The target was an LRRNT domain-containing protein from Oikopleura dioica.

Target sequence: MPNLKRIDLDGNYLTEVVEDLFASNPALEFLNFLNNRVTAVPEMLFSNNPELEVVWFSGNKLTALPQNLFQENRNLLFVDFSRNFIKKMPRYLFRSNFFLDEVHFEANTMERVCRDQFRTNPNLRIVSLVGNGELPELIERAYCSGFKFCYSYGGGPISVLLALLNVYGDSCYQL

Starting minibinder sequence: MKFEYTPEQREELTALLSKNLGMNEFLMELVFDKIESEEELSAFLSKFSKFSRDDFPSYREFRKAKYEAIEEFFENR

Folding the sequences together gives this model.
């Protein structure tokens, strides 16, 4: 299956993901793992998928993500980890993902947000943390969706976030 | 003022936004909130039922075109 670009595994009862699961799919661009029961992803899961652009992992049971999960995925555009139980986004999770456009972590159990987490993502348009406990109102507004109602603050959600975080002077907010 | 969807209308729009447009479920709710009439819903469904990833050479171009078209739709109403 070396030419396979899309894998849809959504709506299954998968609980475990082994590190070489996608090792035979180097052309993989799109992964749909929505609504399974996965509790952990191994650090090397996507290490042989240099063309990966889109990852749907919403509606699983993840409590954490490995820091180097996306280290080899330079074309990554979209990740959705909403409706999991993630407490932290690792500080350097997206360090290698220059083209990243959308990041979704809605409805998790995030304990804090750090401003420099996205410093290497100049094309990032949407960062959404809706439904993660009590974020300060200013932070939640800055992480709104990418439609025009969110762009009313100019420059888009990530630029508003950077401006707000500079006012507080802290690199991270404890929730 | 909020438009009330029938279950059939909600199912149809959800399928379009998720299947055809690849939209995150929380962003889909923003579209549900912006539609104000049955006429506007029908126009939206008609316009975006023909929108397909397969018509673009990459996910990047598809995603850009999708959001631009949605933003333009609500600007021009």
């Amino acid at each position: 299956m070396p030419n396979l670009k899309r894998i849809d595994l959504d709506g299954n009862y998968l609980t475990e993901v082994v590190e070489d699961l996608f090792a035979s799919n180097p052309a993989l661009e799109f992964l749909n793992f929505l609504n399974n029961r996965v509790t952990a992803v191994p650090e090397m899961l996507f290490s042989n998928n240099p063309e990966l652009e889109v990852v749907w992992f919403s509606g699983n049971k993840l409590t954490a993500l490995p820091q180097n999960l996306f280290q080899e995925n330079r074309n990554l555009l979209f990740v959705d980890f909403s409706r999991n139980f993630i407490k932290k986004m690792p500080r350097y999770l997206f360090r290698s993902n220059f083209f990243l456009d959308e990041v979704h972590f809605e409805a998790n159990t995030m304990e804090r947000v750090c401003r420099d987490q996205f410093r290497t993502n100049p094309n990032l348009r949407i960062v959404s943390l809706v439904g993660n406990g009590e974020l300060p109102e200013l932070i939640e507004r800055a992480y709104c969706s990418g439609f025009k109602f969110c762009y009313s603050y100019g420059g888009g959600p990530i630029s508003v976030l950077l401006a707000l975080l500079n006012v507080y002077g802290d690199s991270c907010y404890q929730l | 003022m909020k438009f009330e969807y029938t279950p059939e209308q909600r199912e149809e729009l959800t399928a379009l936004l998720s299947k055809n447009l690849g939209m995150n479920e929380f962003l889909m709710e923003l579209v549900f909130d912006k539609i104000e009439s049955e006429e506007e819903l029908s126009a939206f469904l008609s316009k975006f039922s023909k929108f397909s990833r397969d018509d673009f050479p990459s996910y990047r171009e598809f995603r850009k075109a999708k959001y631009e078209a949605i933003e333009e739709f609500f600007e021009n109403r």

All structures and binding outcomes described here were computed, and none was measured.

## Variant 1

The starting design was the first template and received E25D+F26A+I70P. Binder E25 had formed a salt bridge with target R83, F26 had rested against target S82, R83 and E106, and I70 against target F147.

The modelled interaction became far weaker, with no reliable binding pose. Alanine removed the aromatic ring and proline probably distorted helix 4, and either could have been responsible.

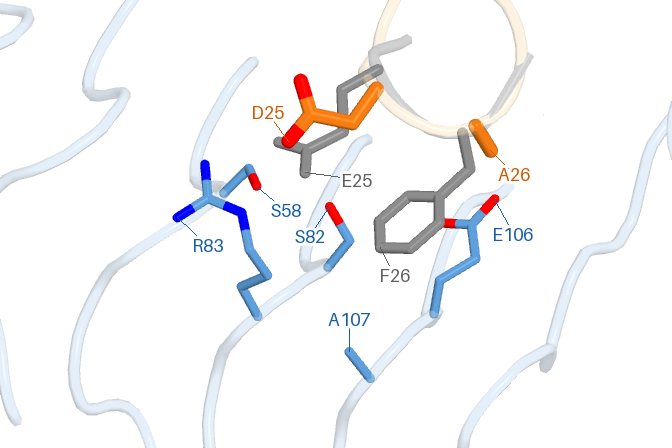
F26A+E25D overlaid on the template's pose near target S82, R83 and E106, with old side chains gray, new ones orange and target residues blue. These views use one predicted model apiece and draw its polar contacts as dashes; some don't hold up in repeat predictions, and the text doesn't count them.

## Variant 2

Next came N24D+F26Y+I70M+E71Q. The binder's loop residue N24 had touched target W56 and H104 and hydrogen-bonded to target D80. F26, I70 and E71 had met the target around R83, F147 and K148, respectively.

This variant was far inferior by the score, and its placement was uncertain. Aspartate lacks asparagine's hydrogen-bond donor and may have been repelled by target D80.

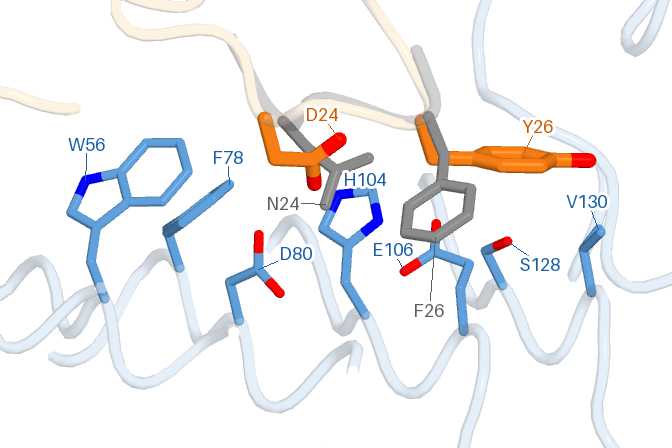
F26Y+N24D overlaid on the template's pose near target W56, D80 and E106.

## Variant 3

E25S+L30A+V31M altered helix 2. E25 had paired with target R83 and L30 had leaned on target F147 and F149, while V31 had no lasting target contact.

The modelled interaction grew stronger, and this variant became the template. None of the new side chains steadily touched the target. Elsewhere, binder N24 gained hydrogen bonds to target H104 and E106, R63 reached target L77, and Y67 lost its packing against target E102. The binder may have settled differently, but the contacts did not reveal which mutation helped.

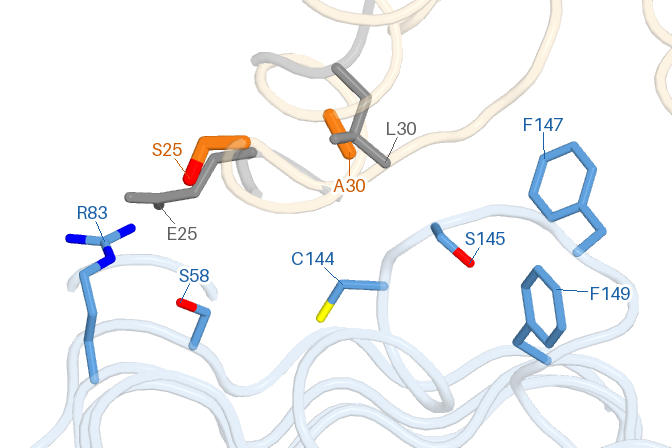
L30A+E25S near target R83, F147 and F149.

## Variant 4

The new template received M23F+N24D+E71K. M23 had grazed target W56 and F147, N24 had hydrogen-bonded to target D80, H104 and E106, and E71 had paired with target R125 while touching F147 and K148.

The result was far inferior by the score, without a dependable pose. Repulsion was plausible at both sites, with aspartate facing acidic residues and lysine facing basic ones.

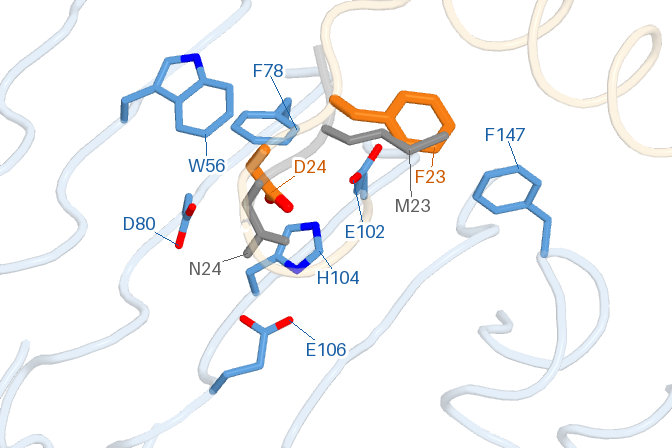
N24D+M23F overlaid on the template's pose near target W56, D80 and F147.

## Variant 5

G22N+N24Y+E68R replaced the hydrogen-bonding N24 and two peripheral residues. G22 had brushed target W56 and F78, and E68 had brushed target R125.

Modelled binding weakened greatly, and no clear pose emerged. Tyrosine was probably too large to reproduce asparagine's bonds to target D80, H104 and E106, and the loop may also have needed glycine's flexibility.

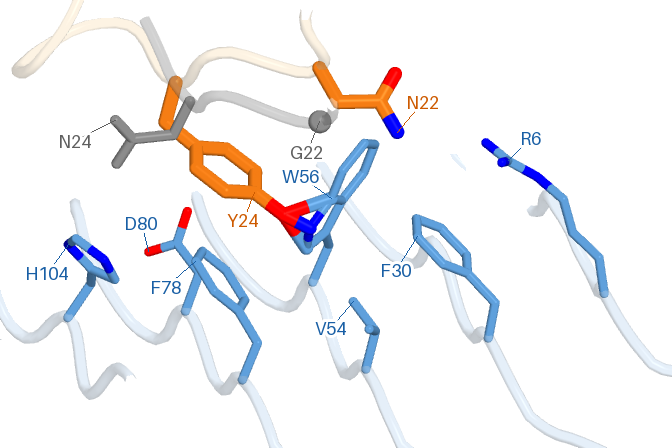
N24Y+G22N near target W56, F78 and D80.

## Variant 6

In F26M+A30G+K64E, only F26 had held steady contacts, with target S82, R83, E106 and A107.

By the score, the variant was far inferior, and it could not be placed reliably. Methionine may have replaced the flat ring poorly, while glycine may have loosened helix 2.

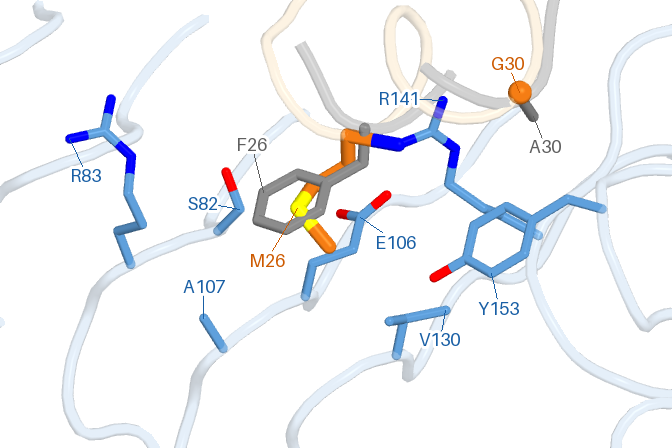
F26M+A30G near target S82, R83 and A107.

## Variant 7

F26Q+Y59H+E75L changed the same ring beside target R83, together with Y59, which had touched target E53, and E75, which had just reached target K148.

A much weaker modelled interaction followed, with the pose unresolved. Polar, flexible glutamine probably packed less well than phenylalanine, although its effect was not isolated.

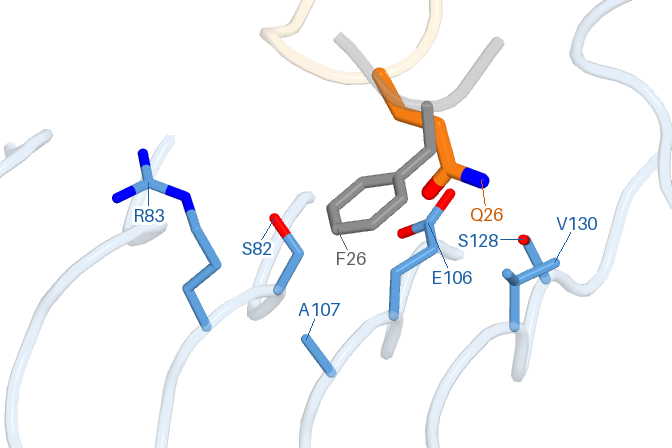
F26Q near target S82, R83, E106 and A107.

## Variant 8

R60K+K64R+Y67F+I70L made conservative changes along helix 4. R60 had lain against target L77 and F99, K64 had no steady partner, and I70 had touched target F147. Y67 had hydrogen-bonded to target D101 and E102 and contacted R125 and F147.

The variant proved far inferior by the score and lacked a convincing pose. Loss of the tyrosine hydroxyl was a likely contributor, since phenylalanine cannot hydrogen-bond to those carboxylates.

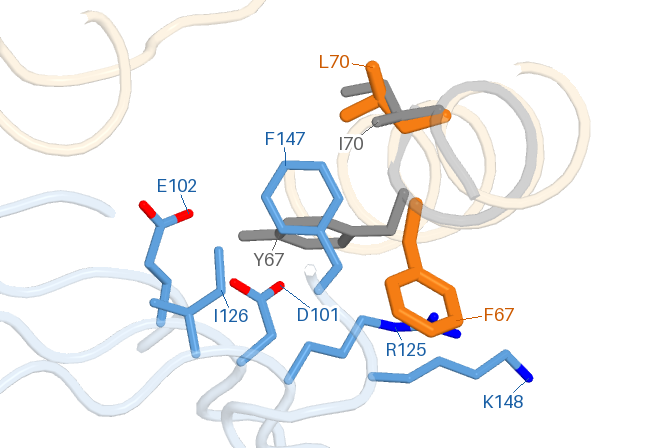
Y67F+I70L overlaid on the template's pose near target D101, E102 and F147.

## Variant 9

The next mutations were F26M+L27M+E68R. F26 had covered the patch around target R83, L27 had touched target F147, and E68 had skimmed target R125.

The modelled interaction weakened sharply, leaving the binding geometry uncertain. Methionine kept both helix 2 positions hydrophobic, so shape may have mattered there. Alternatively, the new arginine may have repelled target R125.

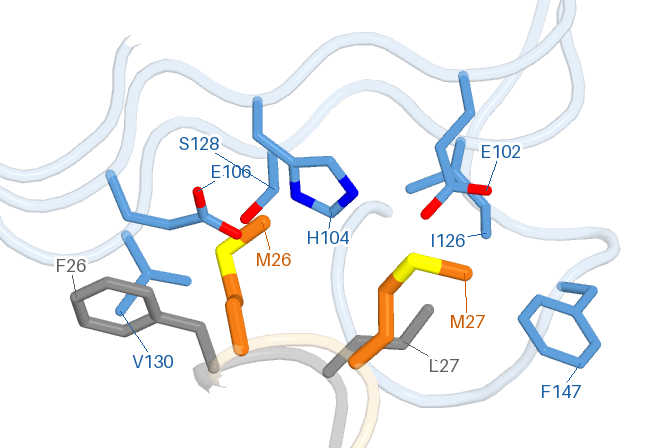
F26M+L27M overlaid on the template's pose near target H104, E106 and F147.

## Variant 10

Y59E+K64F+E71N+E75D returned to helix 4. Y59 had contacted target E53, E71 had formed the salt bridge with target R125, and E75 had grazed target K148. K64 had no persistent contact.

This combination was far inferior by the score and yielded no trustworthy pose. Placing an acid beside target E53 and removing the charge opposite target R125 could both have hurt.

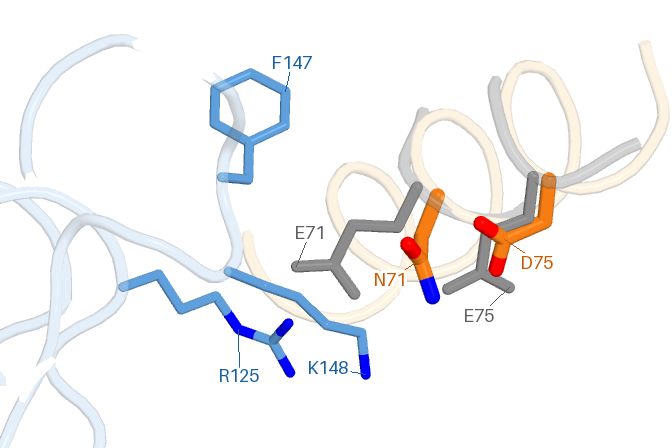
E71N+E75D overlaid on the template's pose near target R125, F147 and K148.

## Variant 11

S25E+A30Y+K34Q+E71D changed three helix 2 residues that had lacked steady target contacts. It also shortened E71, the partner of target R125, F147 and K148.

The variant was superior by the score and became the template. The restored E25 paired with target R83, Y30 packed against target Y143, C144 and F147, and Q34 met target F149. D71 retained glutamate's contacts and added a hydrogen bond to the backbone of target K148. The gain probably reflected this broader interface, though no single mutation could be credited.

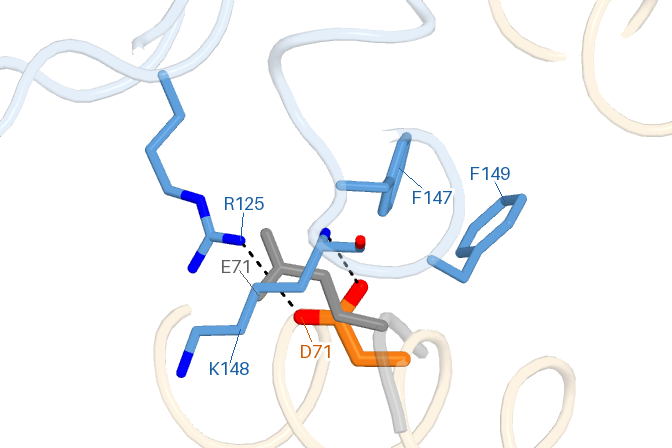
E71D near target R125, F147 and K148.

## Variant 12

This template received Y30R+R60L+Y67H. Y30 had covered target Y143, C144 and F147, and R60 had touched target L77 and F99. Y67 had bonded to target D101 and E102 while contacting R125, I126 and F147.

The modelled interaction became much weaker. R30 only grazed target V130, and L60 only grazed target L77. H67 kept the bond to target E102 but lost D101 and I126. Binder L27 also left target Y143, although M23 gained target F147. Reduced packing and histidine's shorter reach were likely causes.

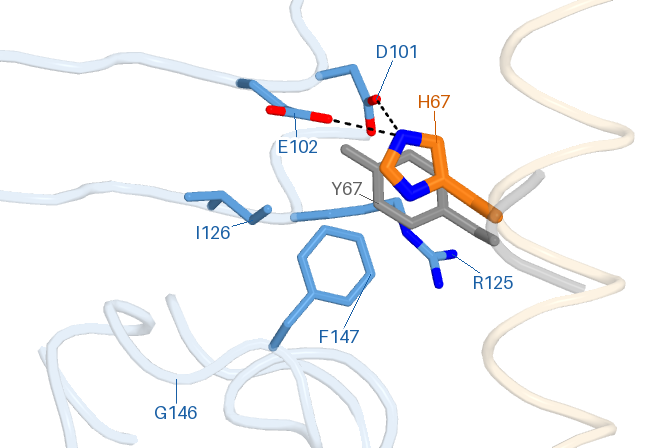
Y67H near target D101, E102 and R125.

## Variant 13

M23V+L27Q+Y59E+E75D followed. L27 had packed against target I126 and Y143, and Y59 against target F30, E53 and V54. M23 had lightly touched target W56, as had E75 target K148 and F149.

By the score, the result was far inferior. V23 still brushed target W56, Q27 hydrogen-bonded to target E102, and D75 paired with target K148, but E59 lay near the like-charged target E53. Binder Y30 lost target Y143, Q34 lost target F149, and D71 lost its salt bridge. Repulsion and lost contacts apparently outweighed the new polar bonds.

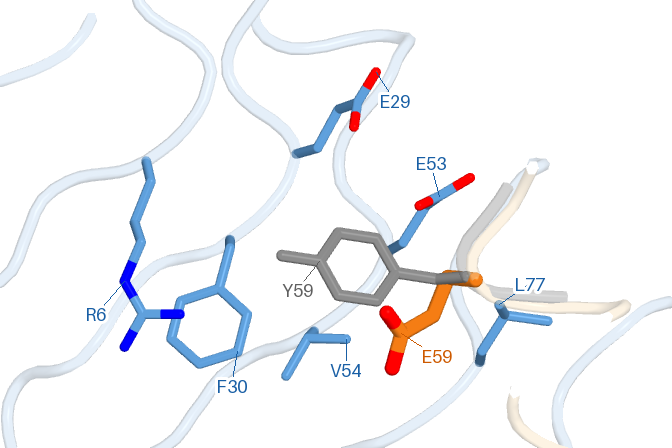
Y59E near target F30, E53 and V54.

## Variant 14

F26W+Y30E+R60N replaced the rings beside target R83 and Y143, along with the arginine lying on target L77 and F99.

The modelled interaction was far weaker. W26 kept phenylalanine's contacts and added target V130, E30 exchanged its packing for a salt bridge with target R141, and N60 retained only target L77. Binder L27 shifted from target Y143 to H104, M31 and I70 gained target F149, and D71 lost its salt bridge and its packing on target K148. The losses at binder positions 30 and 60 seemed likelier causes than the tryptophan.

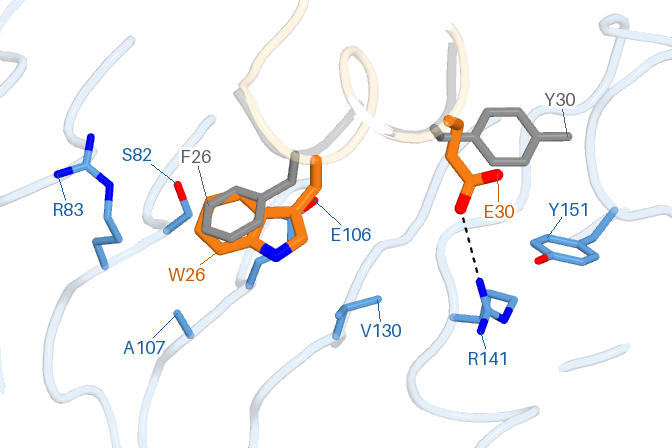
F26W+Y30E near target R83, V130 and R141.

## Variant 15

In N24T+Y30W+Y67E, N24 had bonded to target D80, H104 and E106, Y30 had covered target Y143, C144 and F147, and Y67 had bonded to target D101 and E102.

The variant was far inferior by the score, with no credible pose. Threonine probably could not span asparagine's partners, and glutamate would have faced acidic neighbors. The tryptophan's own effect remained unknown.

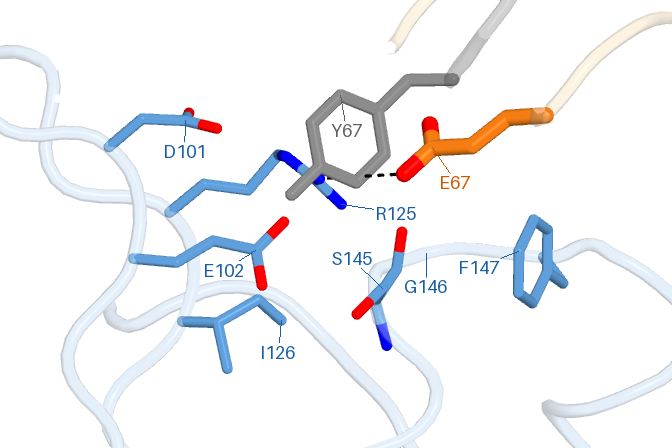
Y67E near target D101, E102 and R125.

## The final design

Variant 11 was the best overall, far superior to the start by the score, and its interface was predicted with confidence. Its net mutations were L30Y+V31M+K34Q+E71D, position 25 having returned to glutamate.

Final sequence: MKFEYTPEQREELTALLSKNLGMNEFLMEYMFDQIESEEELSAFLSKFSKFSRDDFPSYREFRKAKYEAIDEFFENR

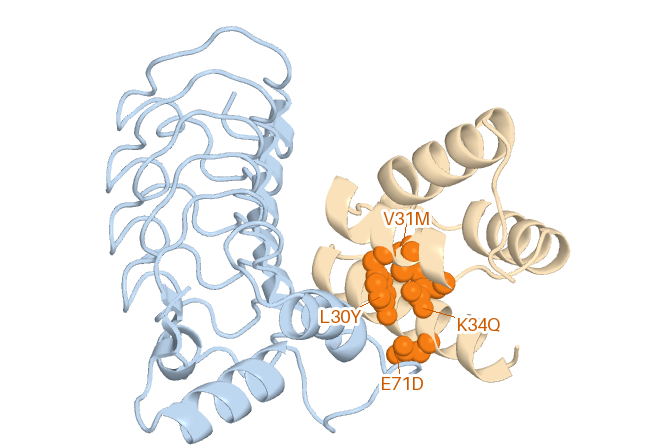
The final complex, with the target pale blue, the binder pale orange and side chains that differ from the start as orange spheres.

The predictions favored hydrogen-bond donors and positive charge opposite the target's acids: binder N24 at target D80 and E106, and binder Y67 and R63 at target D101 and E102. They also favored an acid at binder position 71, facing target R125, whereas the salt bridge from binder E25 appeared dispensable.

For packing, the favored binder placed aromatic rings at position 26, by target S82 and R83, at 30, by target Y143 and F147, and at 59, by target F30 and V54. Hydrophobic L27, M31 and I70 and the long side chain of R60 extended this binder surface.

The predictions argued against acids at binder positions 24, 59 and 67, charged residues at 30, lysine at 71, loss of the ring at 26 or the hydroxyl at 67, and proline or glycine within the contacting helices. Because every variant combined mutations, each of these preferences remained an inference.